Researcher: The starting design is an antibody Fv, with heavy (HC) and light (LC) chains each numbered sequentially: VH: EVQLVESGGGLIQPGGSLRLSCAASGLILIFYNMHWVRQAPGKGLEWVSVLRLSGRTNYADSVKGRFTISRNNSKNTLYLQMNSLRAEDTAIYYCARQKDYPLASWGQGTLVTVSS VL: DIQMTQSPSSVSASVGDRVTITCRASQGISISLAWYQQKPGKAPQLLIYAASNLQSGVPPRFSGSGSGTDFTLTITSLQPEDFASYYCQQHMYNYPSTFGGGTKVEIK

Its target is a Ruminococcus protein listed as Immunoglobulin, possibly a single domain of it: MSDKLIRAERETIIIYNELDDAYIIDSSVQKHIRRFDKLGYECTDTQLYDDGTVCSKSYRVPVRAISFRNPEKRKVTEEQRQAARERFAKMRAEK

This is the structural model for those sequences.
């Protein structure tokens, strides 16, 4: 592949289908590729740029490696509320 | 059951055009890298093209600029548009599904003959 | 491009023989090598993936080995249904994908 991908063209795609019961991750985002390689995910497809650097990689990922978290489940204790109030008051006093 | 069925082959003159189709059942094409592989009579397998799940494509040097791989998602059908056909394009054309990296599912093939 | 050199191009063998087919990549491809069997008039079928893993339903007399550049397919006791053509394929490092030239296993 001769031309380097620009930021708008770089993506990470995660696909699950029940037939295969596994995740396929395809990525041209360099930091994601480095992370997946470090995690030891099985690389199943590679494309290089003409200069030999990696353009994209695909990975087969076991189901247990991916979880969907609830981003809204966060409890704030009274201690944490009090600490925040004290920090906010301090910041106002310093202005 | 996964099935891939090619069609659209036939006899064509040099310089002509054909469009091959690969109808898929038992899977959704957009979830896989889909390939065309050809085999000239009495010869070995030659990889032709891939349409990757990202939408990017790659071609063998022998067909670049003449062949175009594409799909119609609503019909679950892969295509190979072949232009400026040459005698050396004569082959059985297979579509194949890449599962991970091997070609795990193959169609039965469709014959393209390029001859005067 | 990664070239795959497959040898021999043909082999004459008898039922019960051990057959060894080799495939060499022009550069390292780790274990990203598949083996296919093709019977006359039929589409190819996957035998082995990731150099050494048998596809489901493939008899255990087939085995694959190797990594990097040198790979081997072995049939330890040739059966009548094994008379076919065999192809290796690399895919892992870049496009275009490439096949070996094939090996025809014929009855002696």
């Amino acid at each position: 592949m001769s031309d380097k991908l620009i930021r708008a063209e770089r993506e990470t795609i995660i696909i699950y289908n029940e037939l295969d019961d596994a995740y396929i991750i395809d990525s041209s985002v360099q930091k994601h590729i480095r992370r997946f390689d470090k995690l030891g995910y099985e690389c199943t497809d590679t494309q290089l740029y003409d200069d030999g650097t990696v353009c994209s990689k695909s990975y087969r990922v076991p189901v247990r490696a991916i979880s969907f978290r609830n981003p809204e489940k966060r409890k704030v204790t009274e201690e944490q509320r009090q600490a925040a109030r004290e920090r906010f008051a301090k910041m106002r006093a310093e202005k | 059951e996964v099935q891939l069925v090619e069609s659209g082959g036939g006899l064509i003159q040099p310089g002509g055009s054909l469009r091959l189709s690969c109808a898929a059942s038992g899977l959704i094409l957009i979830f896989y890298n889909m390939h065309w592989v050809r085999q000239a009579p009495g010869k070995g397998l030659e990889w032709v093209s891939v349409l990757r799940l990202s939408g990017r494509t790659n071609y063998a040097d022998s067909v670049k600029g003449r062949f175009t791989i594409s799909r119609n998602n609503s019909k679950n059908t892969l295509y190979l548009q072949m232009n400026s056909l040459r005698a050396e394009d004569t082959a059985i054309y297979y579509c194949a599904r890449q599962k991970d990296y091997p070609l795990a599912s193959w169609g039965q093939g469709t014959l393209v003959t390029v001859s005067s | 491009d990664i070239q795959m050199t497959q040898s021999p191009s043909s082999v004459s063998a008898s039922v019960g023989d051990r057959v060894t087919i080799t495939c060499r990549a022009s550069q390292g491809i780790s274990i990203s090598l598949a083996w296919y069997q093709q019977k006359p008039g039929k589409a190819p079928q996957l035998l082995i993936y990731a150099a050494s893993n048998l596809q489901s339903g493939v008899p255990p007399r087939f085995s694959g080995s190797g990594s990097g550049t040198d790979f081997t397919l072995t049939i330890t006791s040739l059966q009548p249904e094994d008379f076919a053509s065999y192809y290796c394929q690399q895919h892992m490092y870049n496009y275009p994908s490439t096949f070996g030239g094939g090996t025809k296993v014929e009855i002696k």

How does the antibody sit?

Modeller: All structures and binding effects here are computed, not measured, and may be mistaken. LC CDR3 lies along a target strand, with M92 hydrogen-bonding to target T46 and N94 to the backbone of target L48. HC N33, HC Q98 and LC Y95 all hydrogen-bond to target D45, and HC R52 to target Q47. HC F31 and L53 cover target I15 and I13, while HC K99 and D100 form salt bridges with target D20 and R60, respectively.

Researcher: What does S to D at position 54 in HC CDR2 do?

Modeller: It is predicted to destabilize the complex. The serine only brushes target E11, I13 and D26. The variant cannot be placed reliably, but aspartate may be repelled by those two acidic neighbours.

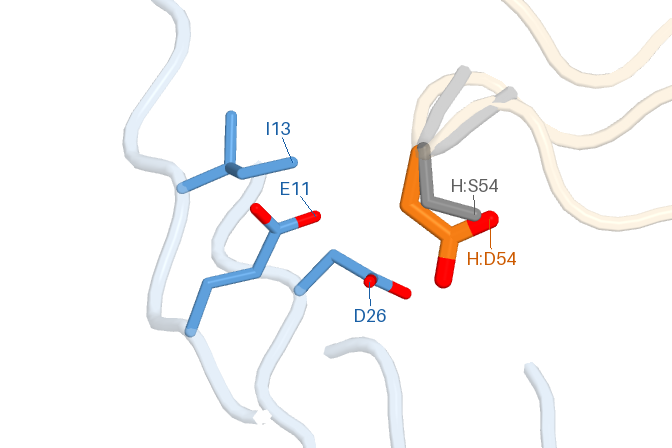
HC S to D at position 54 near target E11, I13 and D26, with the old side chain gray, the new orange and target residues blue. Here and below, any dashes link polar atoms that lie close in one sampled model; the text follows the consensus of the predictions, so the two can differ.

Researcher: And N to K at position 94 in LC CDR3?

Modeller: This design is expected to be a weaker binder. Lysine still rests against target L48 but loses asparagine's hydrogen bond to its backbone, a likely cost. One bond from LC M92 to target T46 also disappears.

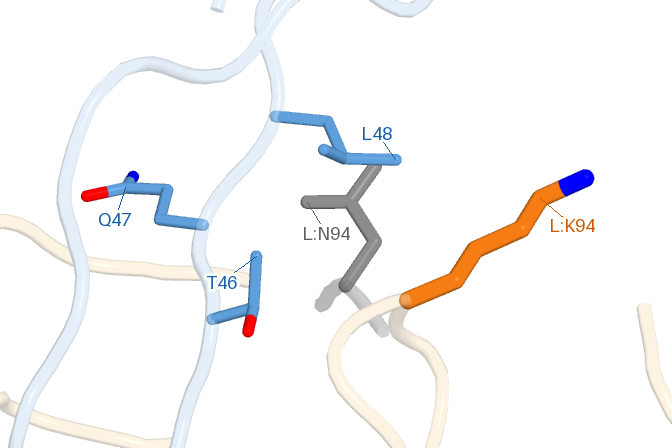
LC N to K at position 94, with target T46, Q47 and L48.

Researcher: What about Y to W at position 101 in HC CDR3?

Modeller: The substitution is predicted to destabilize the complex. Tyrosine lies against target T44. Tryptophan's double ring may fit less well, though there is no dependable structure to show it.

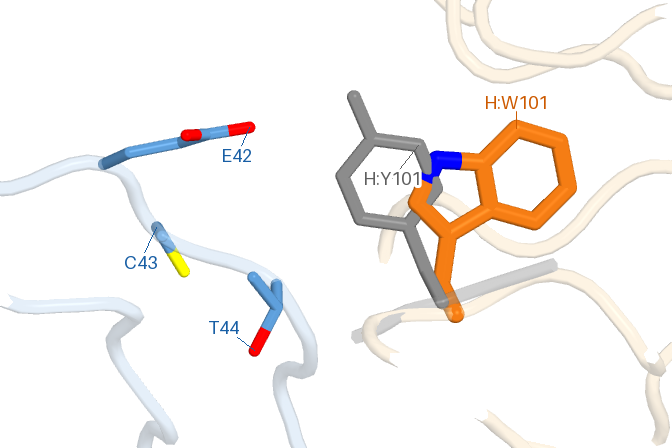
HC Y to W at position 101, with target E42, C43 and T44.

Researcher: R to Y at position 52 in HC CDR2?

Modeller: A much weaker binder is expected. Arginine lies against target Q47 and hydrogen-bonds to it. The new arrangement is uncertain, but a rigid ring probably cannot reproduce that flexible reach.

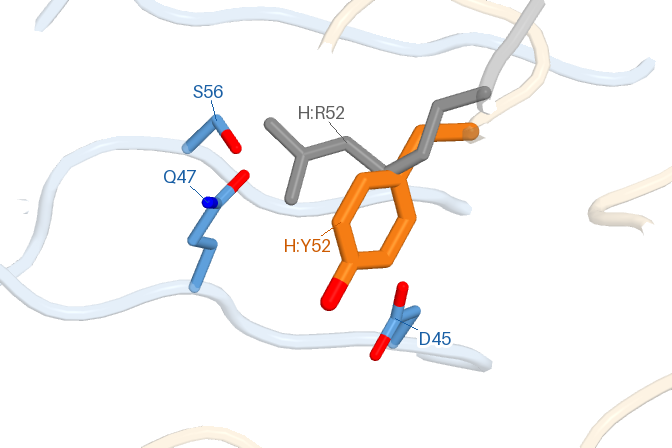
HC R to Y at position 52, with target D45, Q47 and S56.

Researcher: And R to Y at position 56 in the same loop?

Modeller: That is predicted to destabilize the complex. A hydrogen bond to target S56 gives way to packing against target L5, apparently a poor exchange.

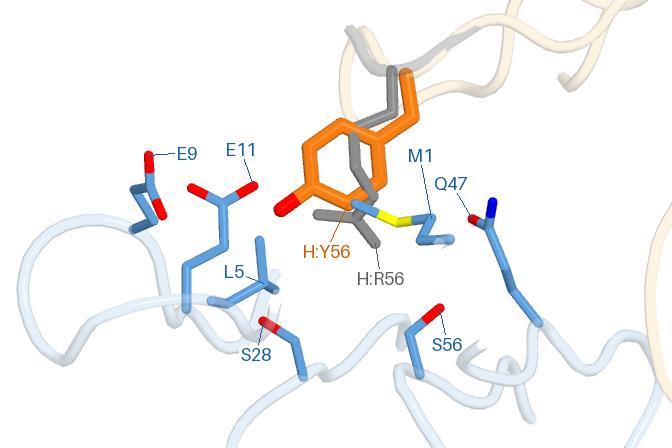
HC R to Y at position 56, with target residues including L5 and S56.

Researcher: How does Y to F at position 95 in LC CDR3 fare?

Modeller: It is predicted to destabilize the complex severely. Tyrosine both packs against and hydrogen-bonds to target D45. The variant's placement is unresolved, but phenylalanine lacks only the hydroxyl, suggesting that this bond matters greatly.

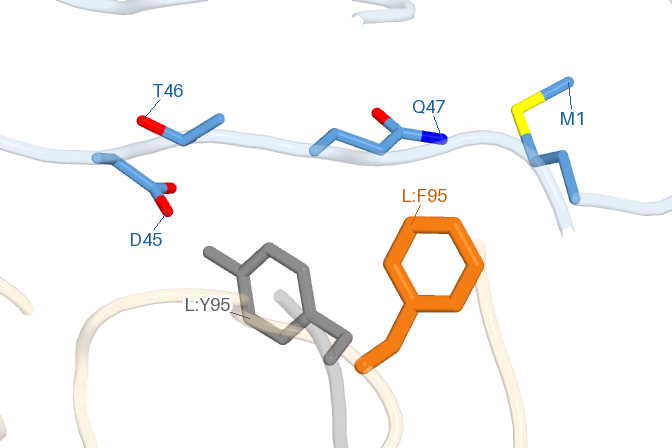
LC Y to F at position 95, with target M1, D45, T46 and Q47.

Researcher: What about N to L at LC position 94?

Modeller: This design is expected to be a far weaker binder. No trustworthy structure emerges, but leucine's side chain cannot hydrogen-bond to the backbone of target L48, the same bond lysine loses.

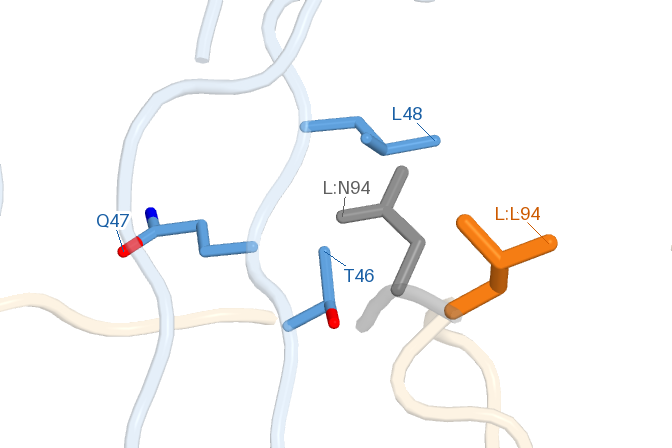
LC N to L at position 94, with target T46, Q47 and L48.

Researcher: Next door, Y to F at LC position 93?

Modeller: A weaker binder is expected. Tyrosine only grazes target T46 and L48, and the variant has no reliable placement, so the contacts leave this unexplained.

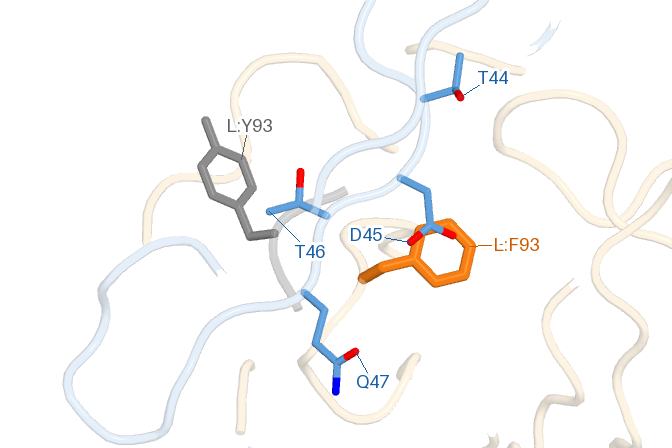
LC Y to F at position 93, overlaid on the parent's pose, with target T44 to Q47.

Researcher: And Y to S at position 93?

Modeller: It too is predicted to destabilize the complex, again with uncertain geometry. Near target T46 and L48, neither a bare ring nor a small hydroxyl side chain seems to replace tyrosine.

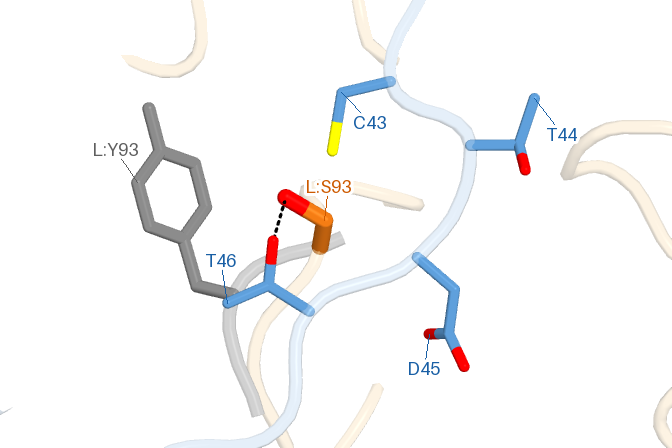
LC Y to S at position 93, with target C43 to T46.

Researcher: What does Y to S at HC position 101 do?

Modeller: It is predicted to stabilize the complex, and this design becomes the parent sequence. Serine keeps the packing against target T44 and adds a hydrogen bond to its backbone, plausibly the source of the gain. LC M92 also settles against target D45 while losing one bond to target T46.

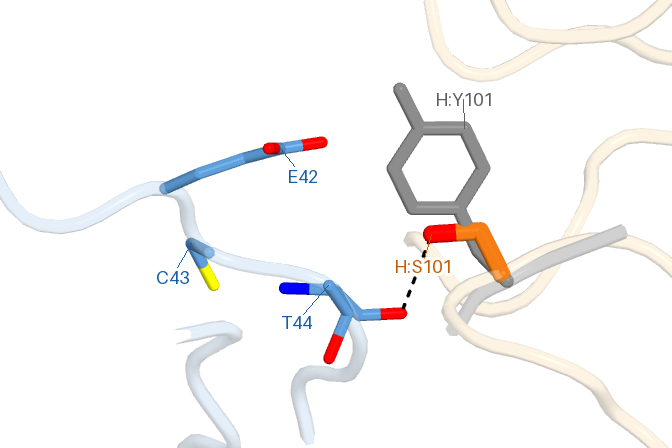
HC Y to S at position 101, with target E42, C43 and T44.

Researcher: M to G at position 92 in LC CDR3?

Modeller: The design is expected to be a stronger binder, so glycine carries forward. Methionine's packing against target D45 goes, but the backbone pairing with target T46 stays and another bond to T46 returns. LC Y93 now meets target L48, and HC R56 reaches target L5 and E9. Glycine may let the loop follow the strand more closely.

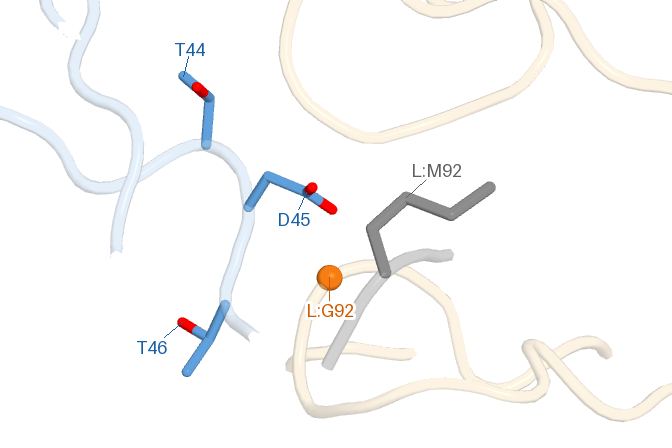
LC M to G at position 92, with target T44, D45 and T46.

Researcher: And H to A at position 91, just before it?

Modeller: This is predicted to stabilize the complex and joins the parent sequence. Neither residue touches the target consistently, so the effect is presumably indirect. HC D100 regains packing against target T44, while HC R56 loses its new contacts.

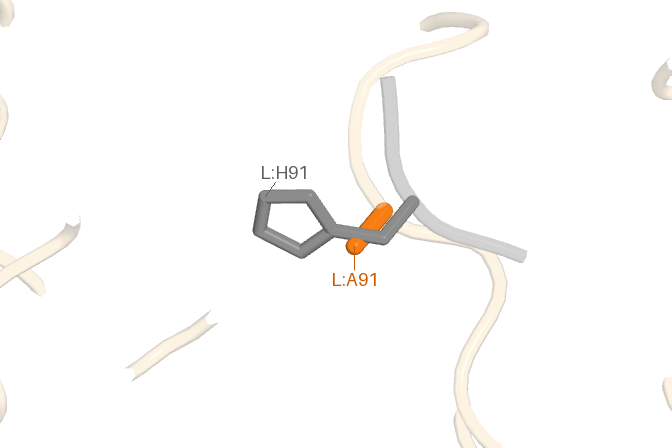
LC H to A at position 91, with no target residue close enough to draw.

Researcher: What about reverting S to Y at HC position 101?

Modeller: A weaker binder is expected, so serine stays. Tyrosine packs against target T44 without serine's backbone bond. HC Q98 also loses its bond to target D45, and HC D100 its packing against T44. With these neighbours, serine seems the better fit.

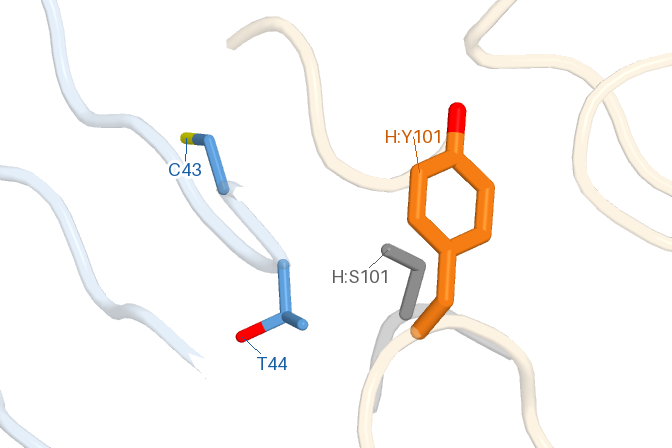
HC S to Y at position 101, with target C43 and T44.

Researcher: Suppose HC takes N to Q at position 58 and D to E at position 100, while LC takes Y to R at position 93 and N to T at position 94?

Modeller: Together they are predicted to destabilize the complex greatly. In HC CDR2, Q58 touches target Q47 without asparagine's hydrogen bond, while HC E100 keeps the salt bridge to target R60. LC R93 and T94 give up the contacts with target L48, position 94 loses a bond to target Q47, and LC G92 loses its backbone pairing with target T46. Loosening along this strand may be responsible, but no single substitution can be blamed.

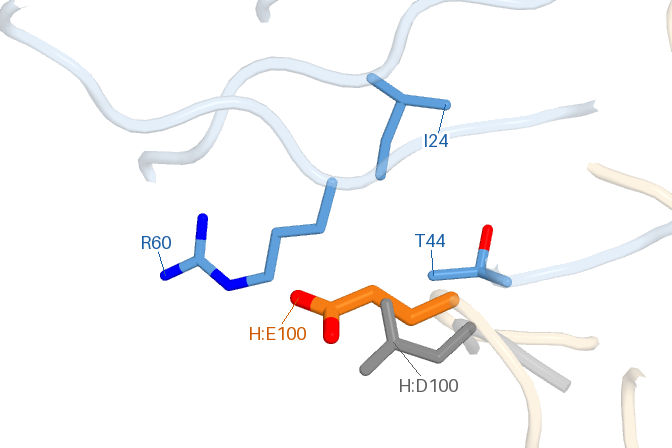
HC D to E at position 100, with target I24, T44 and R60.

Researcher: And N to P at HC position 58 alone?

Modeller: Predicted stability is essentially unchanged, and the parent sequence stands. Proline loses the hydrogen bond to target Q47, but HC R52 gains salt bridges to target D26 and D45, which may compensate.

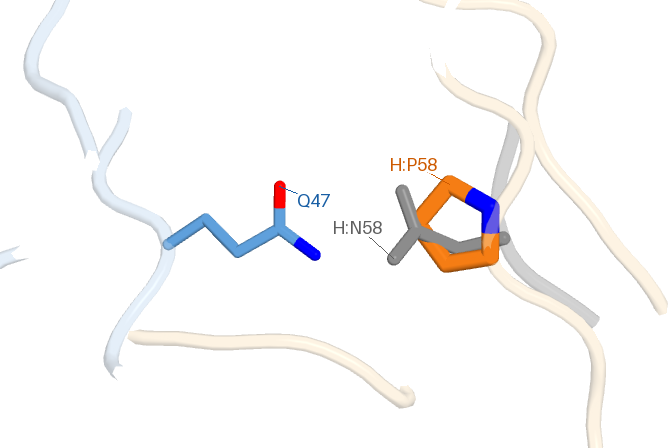
HC N to P at position 58, with target Q47.

Researcher: R to L at HC position 56?

Modeller: That design is expected to be a weaker binder. Arginine here skims a mostly polar target patch including E9, E11 and D26, whereas leucine rests on target M1. As with tyrosine, losing positive charge near those acids may be the cost.

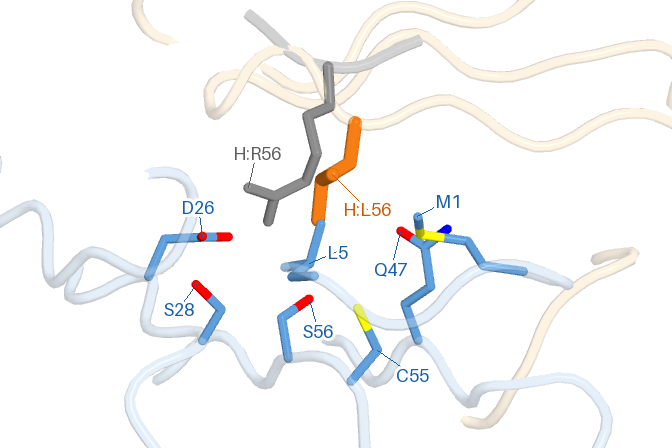
HC R to L at position 56, with target residues including M1, D26 and S56.

Researcher: What about these HC substitutions together: L to V at position 53, G to E at position 55, D to Y at position 100 and S to Y at position 101?

Modeller: The combination is predicted to stabilize the complex and becomes the parent sequence. In CDR2, V53 keeps target I15 and D26 but loses I13, and position 55 makes no lasting contact before or after.

In CDR3, Y100 gives up the salt bridge to target R60. Instead it packs against target A22, I24, T44 and R60, and hydrogen-bonds to target D21 and the A22 backbone, while its own backbone bonds to T44. HC Y101 trades serine's backbone bond for packing against target E42 and T44 and a hydrogen bond to E42.

These broad aromatic contacts may outweigh the bonds that HC N58 and Q98 lose, though no substitution can take individual credit. Since restoring Y101 alone is unfavorable, its value may depend on its neighbours.

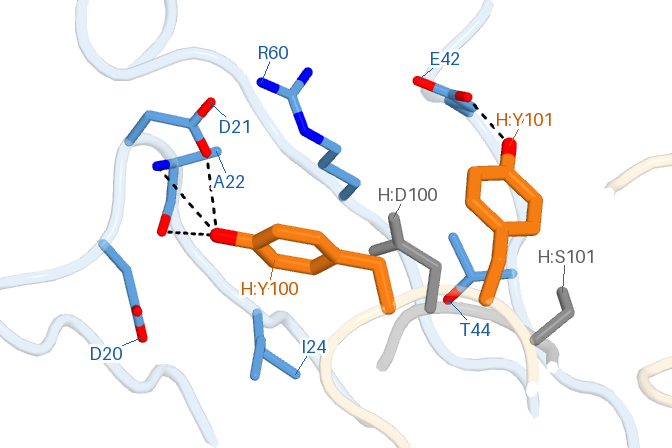
HC D to Y at position 100 and S to Y at position 101, with target residues including D21, A22, E42, T44 and R60.

Researcher: And R to Q at HC position 52?

Modeller: A far weaker binder is expected. Arginine hydrogen-bonds to target Q47 and S56, while the shorter, neutral glutamine scarcely reaches Q47. HC Y32 and Y100 also lose their bonds to target D20 and D21, suggesting that arginine helps seat the wider interface.

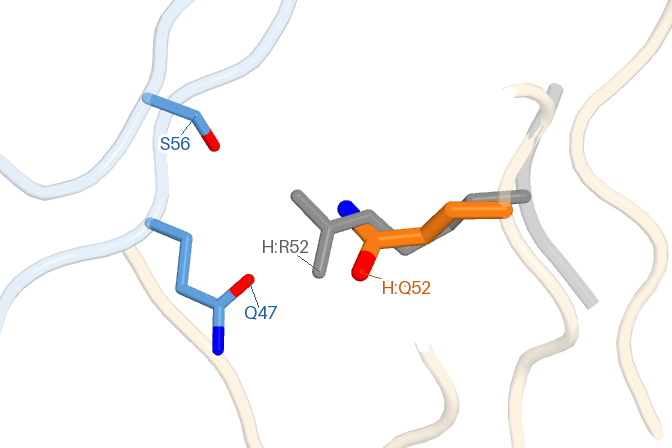
HC R to Q at position 52, with target Q47 and S56.

Researcher: Which design comes out best?

Modeller: The one carrying HC V53, E55 and Y100 with LC A91 and G92, and tyrosine back at HC position 101. It is expected to be a much stronger binder than the starting design, and its interface is modelled with confidence.

Its sequence is: VH: EVQLVESGGGLIQPGGSLRLSCAASGLILIFYNMHWVRQAPGKGLEWVSVLRVSERTNYADSVKGRFTISRNNSKNTLYLQMNSLRAEDTAIYYCARQKYYPLASWGQGTLVTVSS VL: DIQMTQSPSSVSASVGDRVTITCRASQGISISLAWYQQKPGKAPQLLIYAASNLQSGVPPRFSGSGSGTDFTLTITSLQPEDFASYYCQQAGYNYPSTFGGGTKVEIK

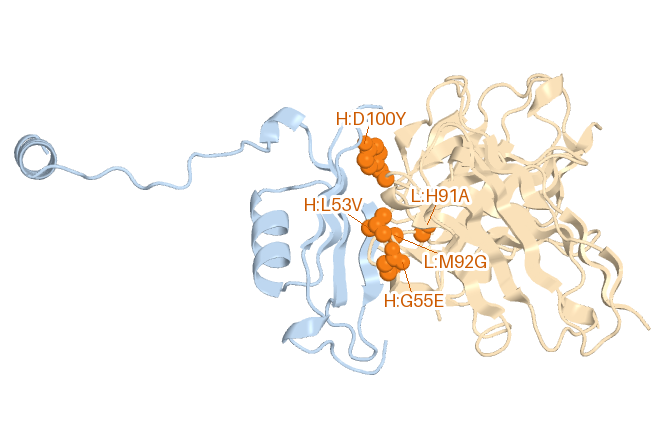
The final complex, with the target pale blue, the binder pale orange and side chains that differ from the start as orange spheres.

Researcher: What does this target want from a binder?

Modeller: The predictions favor precise hydrogen bonding along the target's T44 to L48 strand: tyrosine at LC 95 and asparagine at HC 33 for D45, arginine at HC 52 for Q47, and asparagine at LC 94 for the L48 backbone. They also favor small residues at LC 91 and 92, tyrosine at LC 93 and arginine at HC 56.

In the best model, hydrophobic HC F31 and V53 cover target I15, HC Y32 and K99 engage target D20, and tyrosines at HC 100 and 101 combine ring packing with bonds to target D21 and E42.

The predictions disfavor aspartate at HC 54, tryptophan at HC 101 and, above all, giving up the hydrogen bonds of HC R52, LC N94 or LC Y95.